# Designing a minibinder around a proline on KdsC

A proline sits on one of the target's helices, with small alanines beside it. Together they offer a low, greasy surface that a binder's side chains can lie across. The target is 3-deoxy-D-manno-octulosonate 8-phosphate phosphatase KdsC from Gemmatimonadota, possibly a single domain of it. Every structure and binding effect here was computed, not measured, and could be mistaken.

Target sequence: MDPVLARRIRLLALDVDGVLTDNGIFLGPVDGRRVELKRFDIQDGLGIRLLQGTPIEVVWISARESEATRLRADELNIGALIQDSGGRKLPALAALLTARGLDWTEVAFVGDDLADLSVMERVGLPIAVANATDEIKAVAKWTTMRSGGQGAVREVIEALLKARGEWATVVARYRAARDVA

The starting 93-residue minibinder: SDVVGVAFVKTLEDGSNLFAILDKDGDLRIYRAAPEQVTLADILDSAEPVPEEDARIRRVSEDEYLVDVDGRRYRLRRDPPRGPISSFLVVEE

Backbone model:
């Protein structure tokens, strides 16, 4: 990961399906109601928590409205959750950047599919997950080894903090706050 | 200078975007912007406010608004402050 680009980042924007998840959803009736479940990776969650106390805010941008996503975002104290069923991620992220006083060079975005292309082409650090389409990988400046829902977001966070020279400090802070060994 | 909040609401069928702008007096307004007009400066300079007859807005609390626009209802809840102006959680009902 390019350390010049990594040092500029103040916002890590994440697609949800295919990035935080493996693109799978479980649908079923439960007590006559439609229920949707998703699987989130635990190591991604810890990675996101390691950014707390850094200048990097994490936000989630999804084209699919999902209660499961909202529950996970609440659990992780995500800075903003955007769930636009129309799939227009670029104007939503632009409004958020205005609210934060950030420019596009300060944004890393992790995407996987064609709905992400307009955002990937605009951000300072576009990142593809291993399972991304060829079009997304072609515009990305960095591609993960791990797939979405299988630790890809954790890999991004580690690579970002390492490229910034901050990984050892973040790990030491985590151990000091939680160290029982 | 008087803007304290901004949100993206939706994209219309013609590709234009609806943005909600909150001023310091607590008045929320809906603006219709061309697809390329995505900065606050572009919206305020060039986007047209949506007339009241086409965007009905009701403040339901200090931090929460209901917006009826384009045949849909949206709930906008102001997020805790994290930057120079507020973002919103936007939920279609």

That proline was the target's P91, covered at the outset by the binder's F8, N17 and F19. The binder's V6, L40 and I85 lay farther along the same helix, around the target's T98. In each round, a script made swaps in the incumbent, the best design so far. Swaps always name binder residues.

## Round 1: V38I and L89E

V38, in a binder loop, rested on the target's A94, while L89, on a strand, grazed the target's L81. The pair was predicted to bind much more loosely, and the starting design stayed. No reliable bound arrangement emerged, so there were no new contacts to explain the loss.

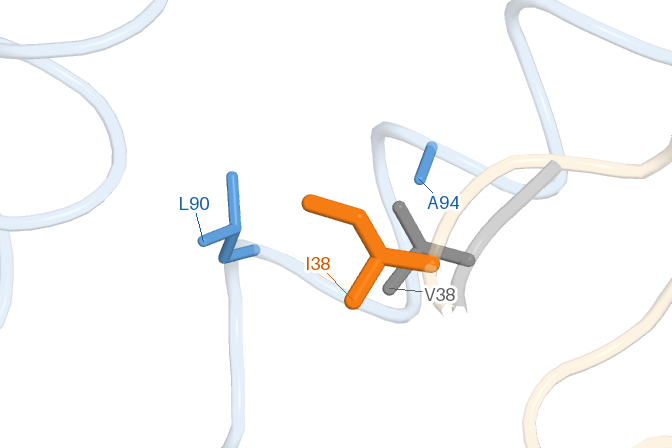
V38I near the target's L90 and A94, with the old side chain gray, the new one orange and target residues blue. Here and below, any dashes link polar atoms that lie close in one sampled model; only those that persist from model to model count as bonds in the text.

## Round 2: D45K and L89E

D45K reversed a charge on a binder helix, at a position with no lasting target contact. L89E again replaced the leucine skimming the target's L81. This binder was expected to bind far less avidly and was dropped. Its placement was uncertain too. Both losses shared L89E, but neither tested it alone.

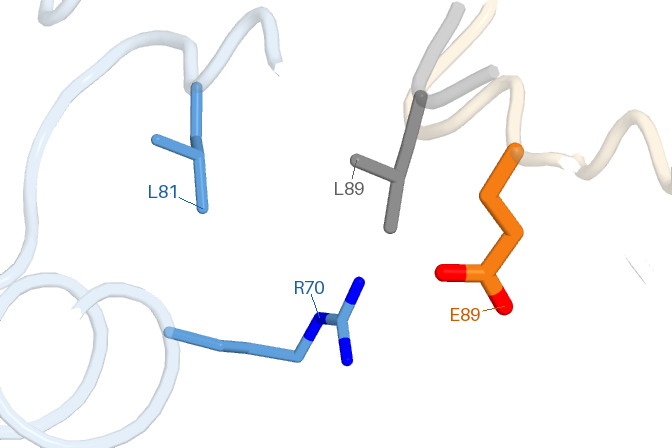
L89E overlaid on the earlier design's pose, beside the target's R70 and L81.

## Round 3: V38I and S61A

V38I lengthened the side chain lying on the target's A94, and S61A changed a strand residue with no steady hold on the target. Predicted binding rose above the incumbent's, and both swaps were kept.

I38 reached the target's L90 and P91 as well as A94, while A61 stayed out of contact. The extra carbon plausibly covered more hydrophobic surface, although V38I had not been enough in round 1, and S61A may have contributed.

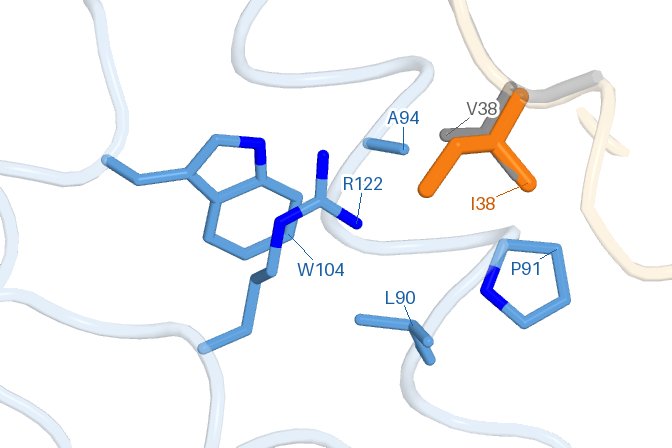
V38I among the target's L90, P91, A94, W104 and R122.

## Round 4: F8V and I38W

F8, on the binder's first strand, lay against the target's P91 and A92, and I38 touched L90, P91 and A94. The variant's modelled grip was far looser than before, so it was discarded. It had no dependable docking position. Valine may have left a gap over the proline, or tryptophan may have crowded the helix.

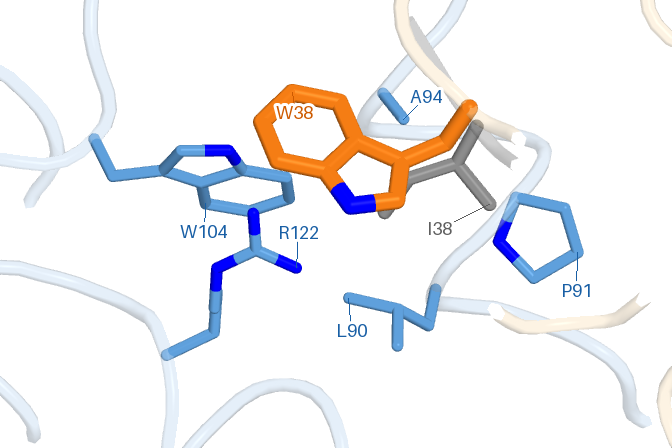
I38W superimposed on the earlier pose, near the target's L90, P91 and A94.

## Round 5: F19I and G83E

F19, on the binder's second strand, covered the target's P91 and A95. G83, in a loop, brushed the target's A99 and R100. Predicted binding weakened sharply, and the incumbent stood. The variant could not be placed with confidence. Branched isoleucine may be a poor substitute for a flat ring, and losing glycine could have strained the loop.

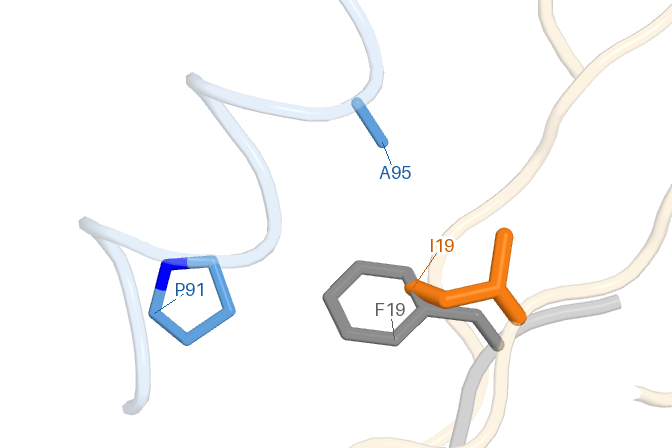
F19I beside the target's P91 and A95.

## Round 6: F19Y and G83H

F19Y added a hydroxyl to the ring over the target's P91 and A95, while G83H replaced the glycine near A99 and R100. This design was expected to bind much less avidly and was set aside. No convincing complex formed. A hydroxyl can be costly to bury, but the missing glycine was again an equally possible cause.

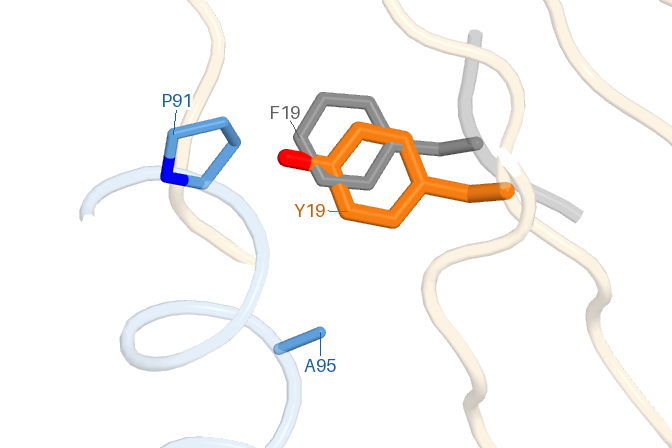
F19Y next to the target's P91 and A95.

## Round 7: P81R and L89E

The binder's P81, in a loop, had no stable target contact, and L89 only skimmed the target's R70 and L81. The prediction placed this pair above the incumbent, and both swaps were carried forward.

E89 formed a salt bridge with the target's R70, while R81 made no steady contact. Pairing an acid with a nearby arginine makes chemical sense. Yet L89E had lost twice in other company, so any benefit apparently depended on P81R or S61A, in a way the contacts did not reveal.

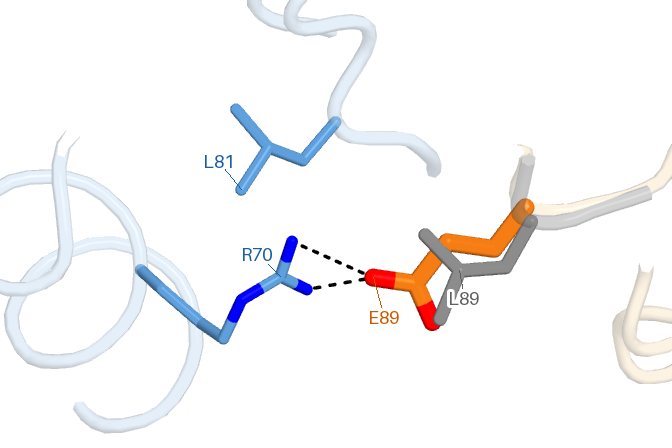
L89E with the target's R70 and L81.

## Round 8: F19W and R82P

F19 sat on the target's P91 and A95. The binder's R82, in a loop, formed a salt bridge with the target's E57 and leaned on R100 despite their like charges. The computed grip was much looser, and neither swap was kept.

W19 still touched P91 and A95, but P82 lost the bridge and hardly reached R100. The binder's R81 gained a hydrogen bond to the target's G79 backbone while nearing R100's positive charge, and V6 slipped off A95. The lost bridge probably hurt, and the bulkier ring may have too.

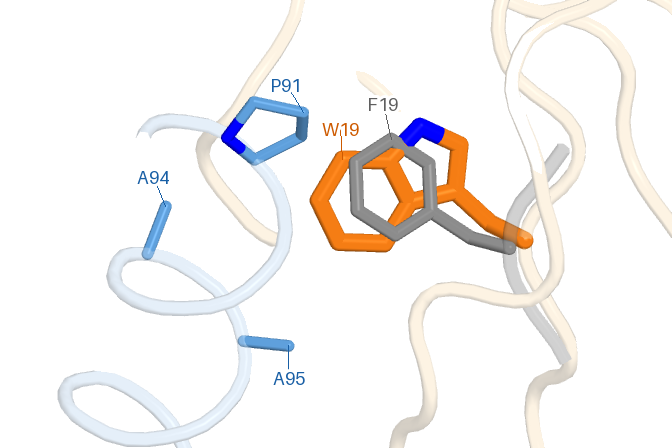
F19W against the target's P91, A94 and A95.

## Round 9: R82E and E92Y

R82E reversed the charge paired with the target's E57 and lying against R100. E92, on a binder strand, barely met the target's E65. Binding was predicted to be far weaker, leaving the incumbent in place.

E82 had no bridge and only grazed R100, and Y92 remained marginal. The binder's D79 picked up a salt bridge to the target's R100, and R81 settled against that arginine too. These gains evidently did not compensate, again suggesting that the E57 pairing mattered.

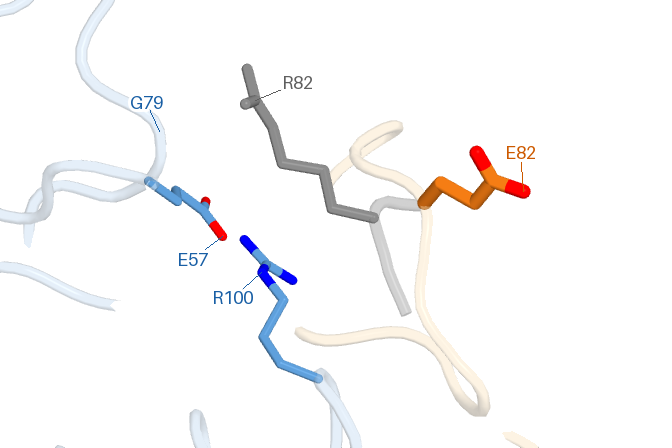
R82E near the target's E57, G79 and R100.

## Round 10: F8D and F19L

These swaps replaced both phenylalanines on the target's P91, with F8 also touching A92 and F19 touching A95. The binder was expected to bind far less avidly and was rejected. It found no trustworthy position. Aspartate would put a charge against nonpolar surface, and leucine would cover less of it than a ring.

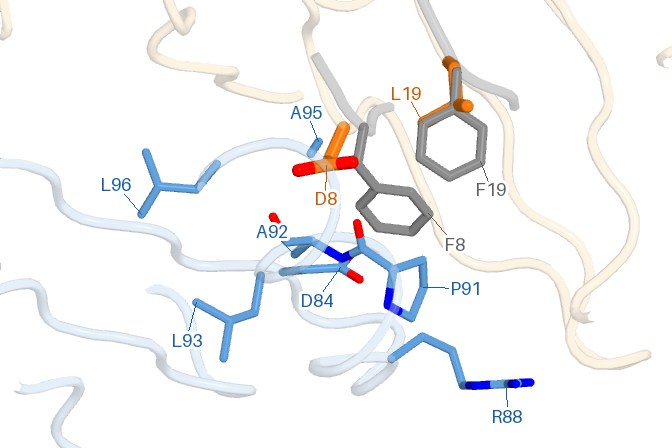
F8D and F19L mapped onto the earlier pose, around the target's P91, A92 and A95.

## Round 11: S86E and E89Q

S86, in a binder loop, lightly touched the target's A99, and E89 held the salt bridge to R70. Modelled binding fell far below the incumbent's, so both swaps were dropped. The arrangement on the target was unresolved. Neutral glutamine cannot form a salt bridge, though the new charge at position 86 could also have been responsible.

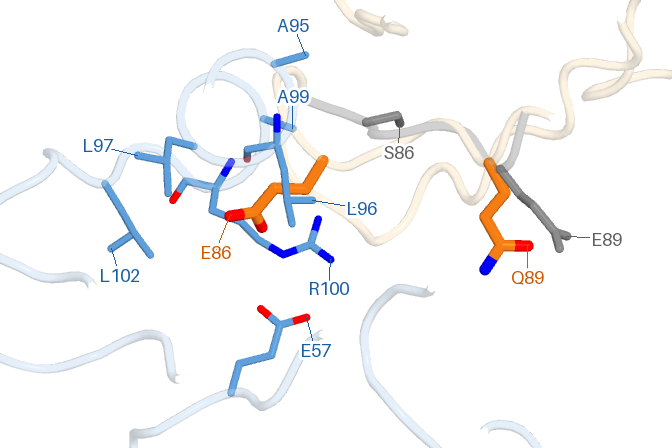
S86E and E89Q laid onto the earlier pose, with target residues including E57, A99 and R100.

## Round 12: V6I and E52D

V6, on the binder's first strand, nestled against the target's A95, T98 and A99. E52, in a loop, had no persistent target contact. The predicted grip was tighter than before, and this variant became the incumbent.

I6 kept the same partners, D52 stayed out of contact, and I38 lost its touch on the target's L90. Isoleucine may have filled the space over the alanines more snugly, but no new contact explained the gain, and neither swap was tested alone.

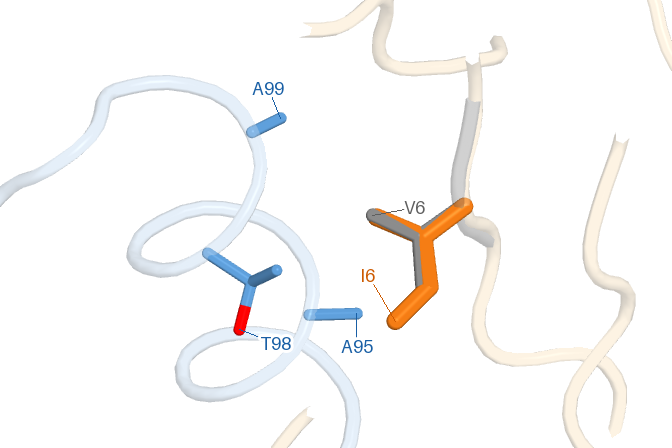
V6I against the target's A95, T98 and A99.

## Round 13: A7H and F19Y

A7, on the binder's first strand, just reached the target's A95, while F19 covered P91 and A95. The pair was predicted to bind much more loosely and was not kept. No credible bound pose appeared. Tyrosine had now lost with different partners, hinting that its hydroxyl suited this patch poorly, although histidine could also have crowded A95.

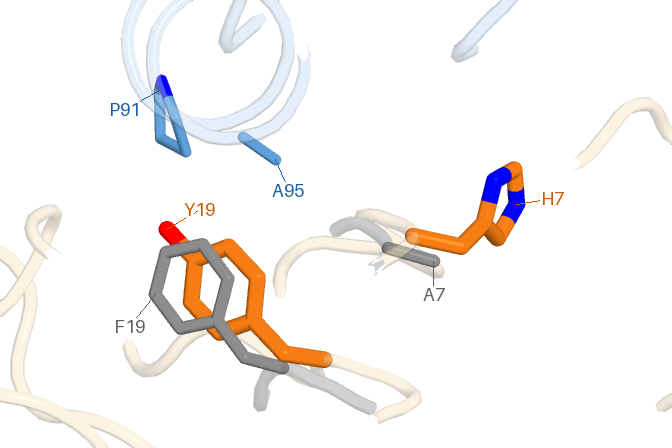
F19Y and A7H near the target's P91 and A95.

## Round 14: A7G and R82F

A7 skimmed the target's A95. R82 bridged to the target's E57 and lay against G79 and R100. This binder was expected to bind less avidly, so the incumbent remained.

G7 still grazed A95, and I38 regained the target's L90, but F82 gave up E57 and G79 and scarcely touched R100. As with proline and glutamate, losing the salt bridge was a likely cost, though the drop was milder here.

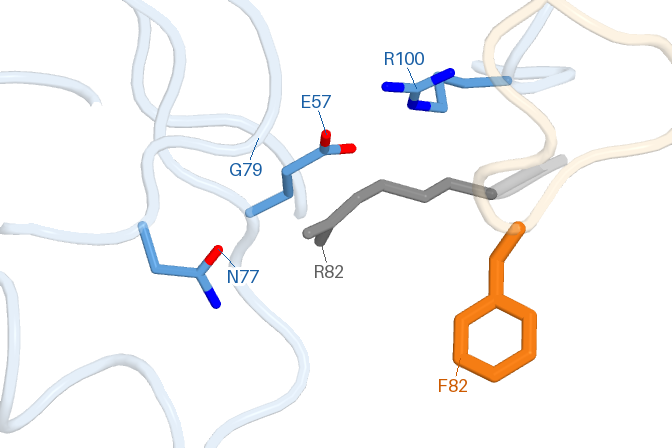
R82F with the target's E57, N77, G79 and R100.

## Round 15: I6D and R82N

I6 rested on the target's A95, T98 and A99, while R82 contacted E57, G79 and R100. The calculation put this variant's binding far below the incumbent's, and it was discarded. It could not be docked reliably. A charge on the nonpolar patch and a short, neutral side chain facing E57 were both plausible liabilities.

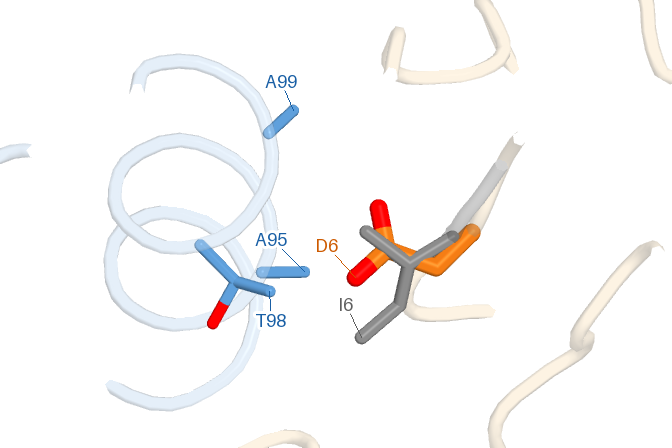
I6D overlaid on the earlier pose, beside the target's A95, T98 and A99.

## Round 16: N17F and E92A

N17, on the binder's second strand, touched the target's P91, and E92 brushed the target's E65 and S85. The modelled grip was looser than before, and the swaps were left behind.

F17 still met P91, A92 made no steady contact, and I38 again picked up the target's L90. These contacts did not account for the loss, but another ring at the proline brought no evident benefit.

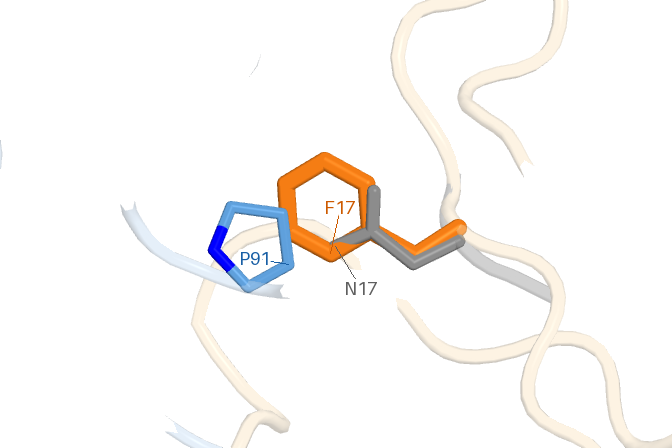
N17F beside the target's P91.

## Round 17: F8M and F19M

Methionines replaced F8, on the target's P91 and A92, and F19, on P91 and A95. Predicted binding was far weaker, and the incumbent held. The variant had no well-defined position on the target. Since methionine is also hydrophobic, the rings' flat, rigid shape probably mattered as well as their greasiness.

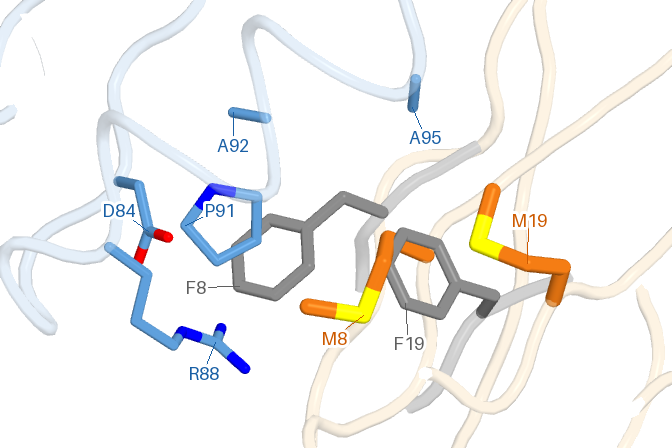
F8M and F19M around the target's P91, A92 and A95.

## What this target wants

The best design came from round 12 and carried V6I, V38I, E52D, S61A, P81R and L89E. It was predicted to bind far better than the start, with a confidently modelled interface.

Final sequence: SDVVGIAFVKTLEDGSNLFAILDKDGDLRIYRAAPEQITLADILDSAEPVPDEDARIRRVAEDEYLVDVDGRRYRLRRDPRRGPISSFEVVEE

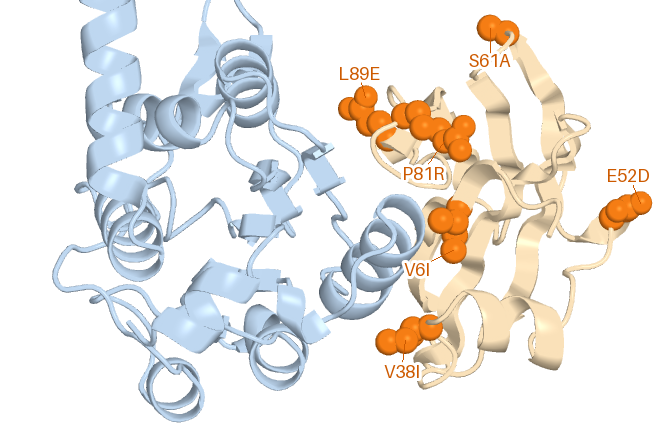
The whole final complex, with the target pale blue, the binder pale orange and side chains that differ from the start shown as orange spheres.

The predictions favored hydrophobic cover along the target's helix from P91 to A99. That meant phenylalanines at binder positions 8 and 19 over the proline, isoleucine at 6 over A95, T98 and A99, and isoleucine at 38 against A94. The binder's L40 and I85 added packing on T98, with a backbone hydrogen bond from I85 to the target's A99 and another hydrogen bond from S87 to R100, though those positions were never varied.

Around that core, the predictions favored complementary charges: the binder's R82 for the target's E57 and, in the right sequence context, E89 for R70.

They disfavored designs that replaced either phenylalanine, put an acid at 6 or 8, placed tryptophan at 38, gave up G83 or broke either salt bridge. Because swaps always came in pairs, these preferences remain inferences, best supported at positions 19 and 82, where many different replacements all lost.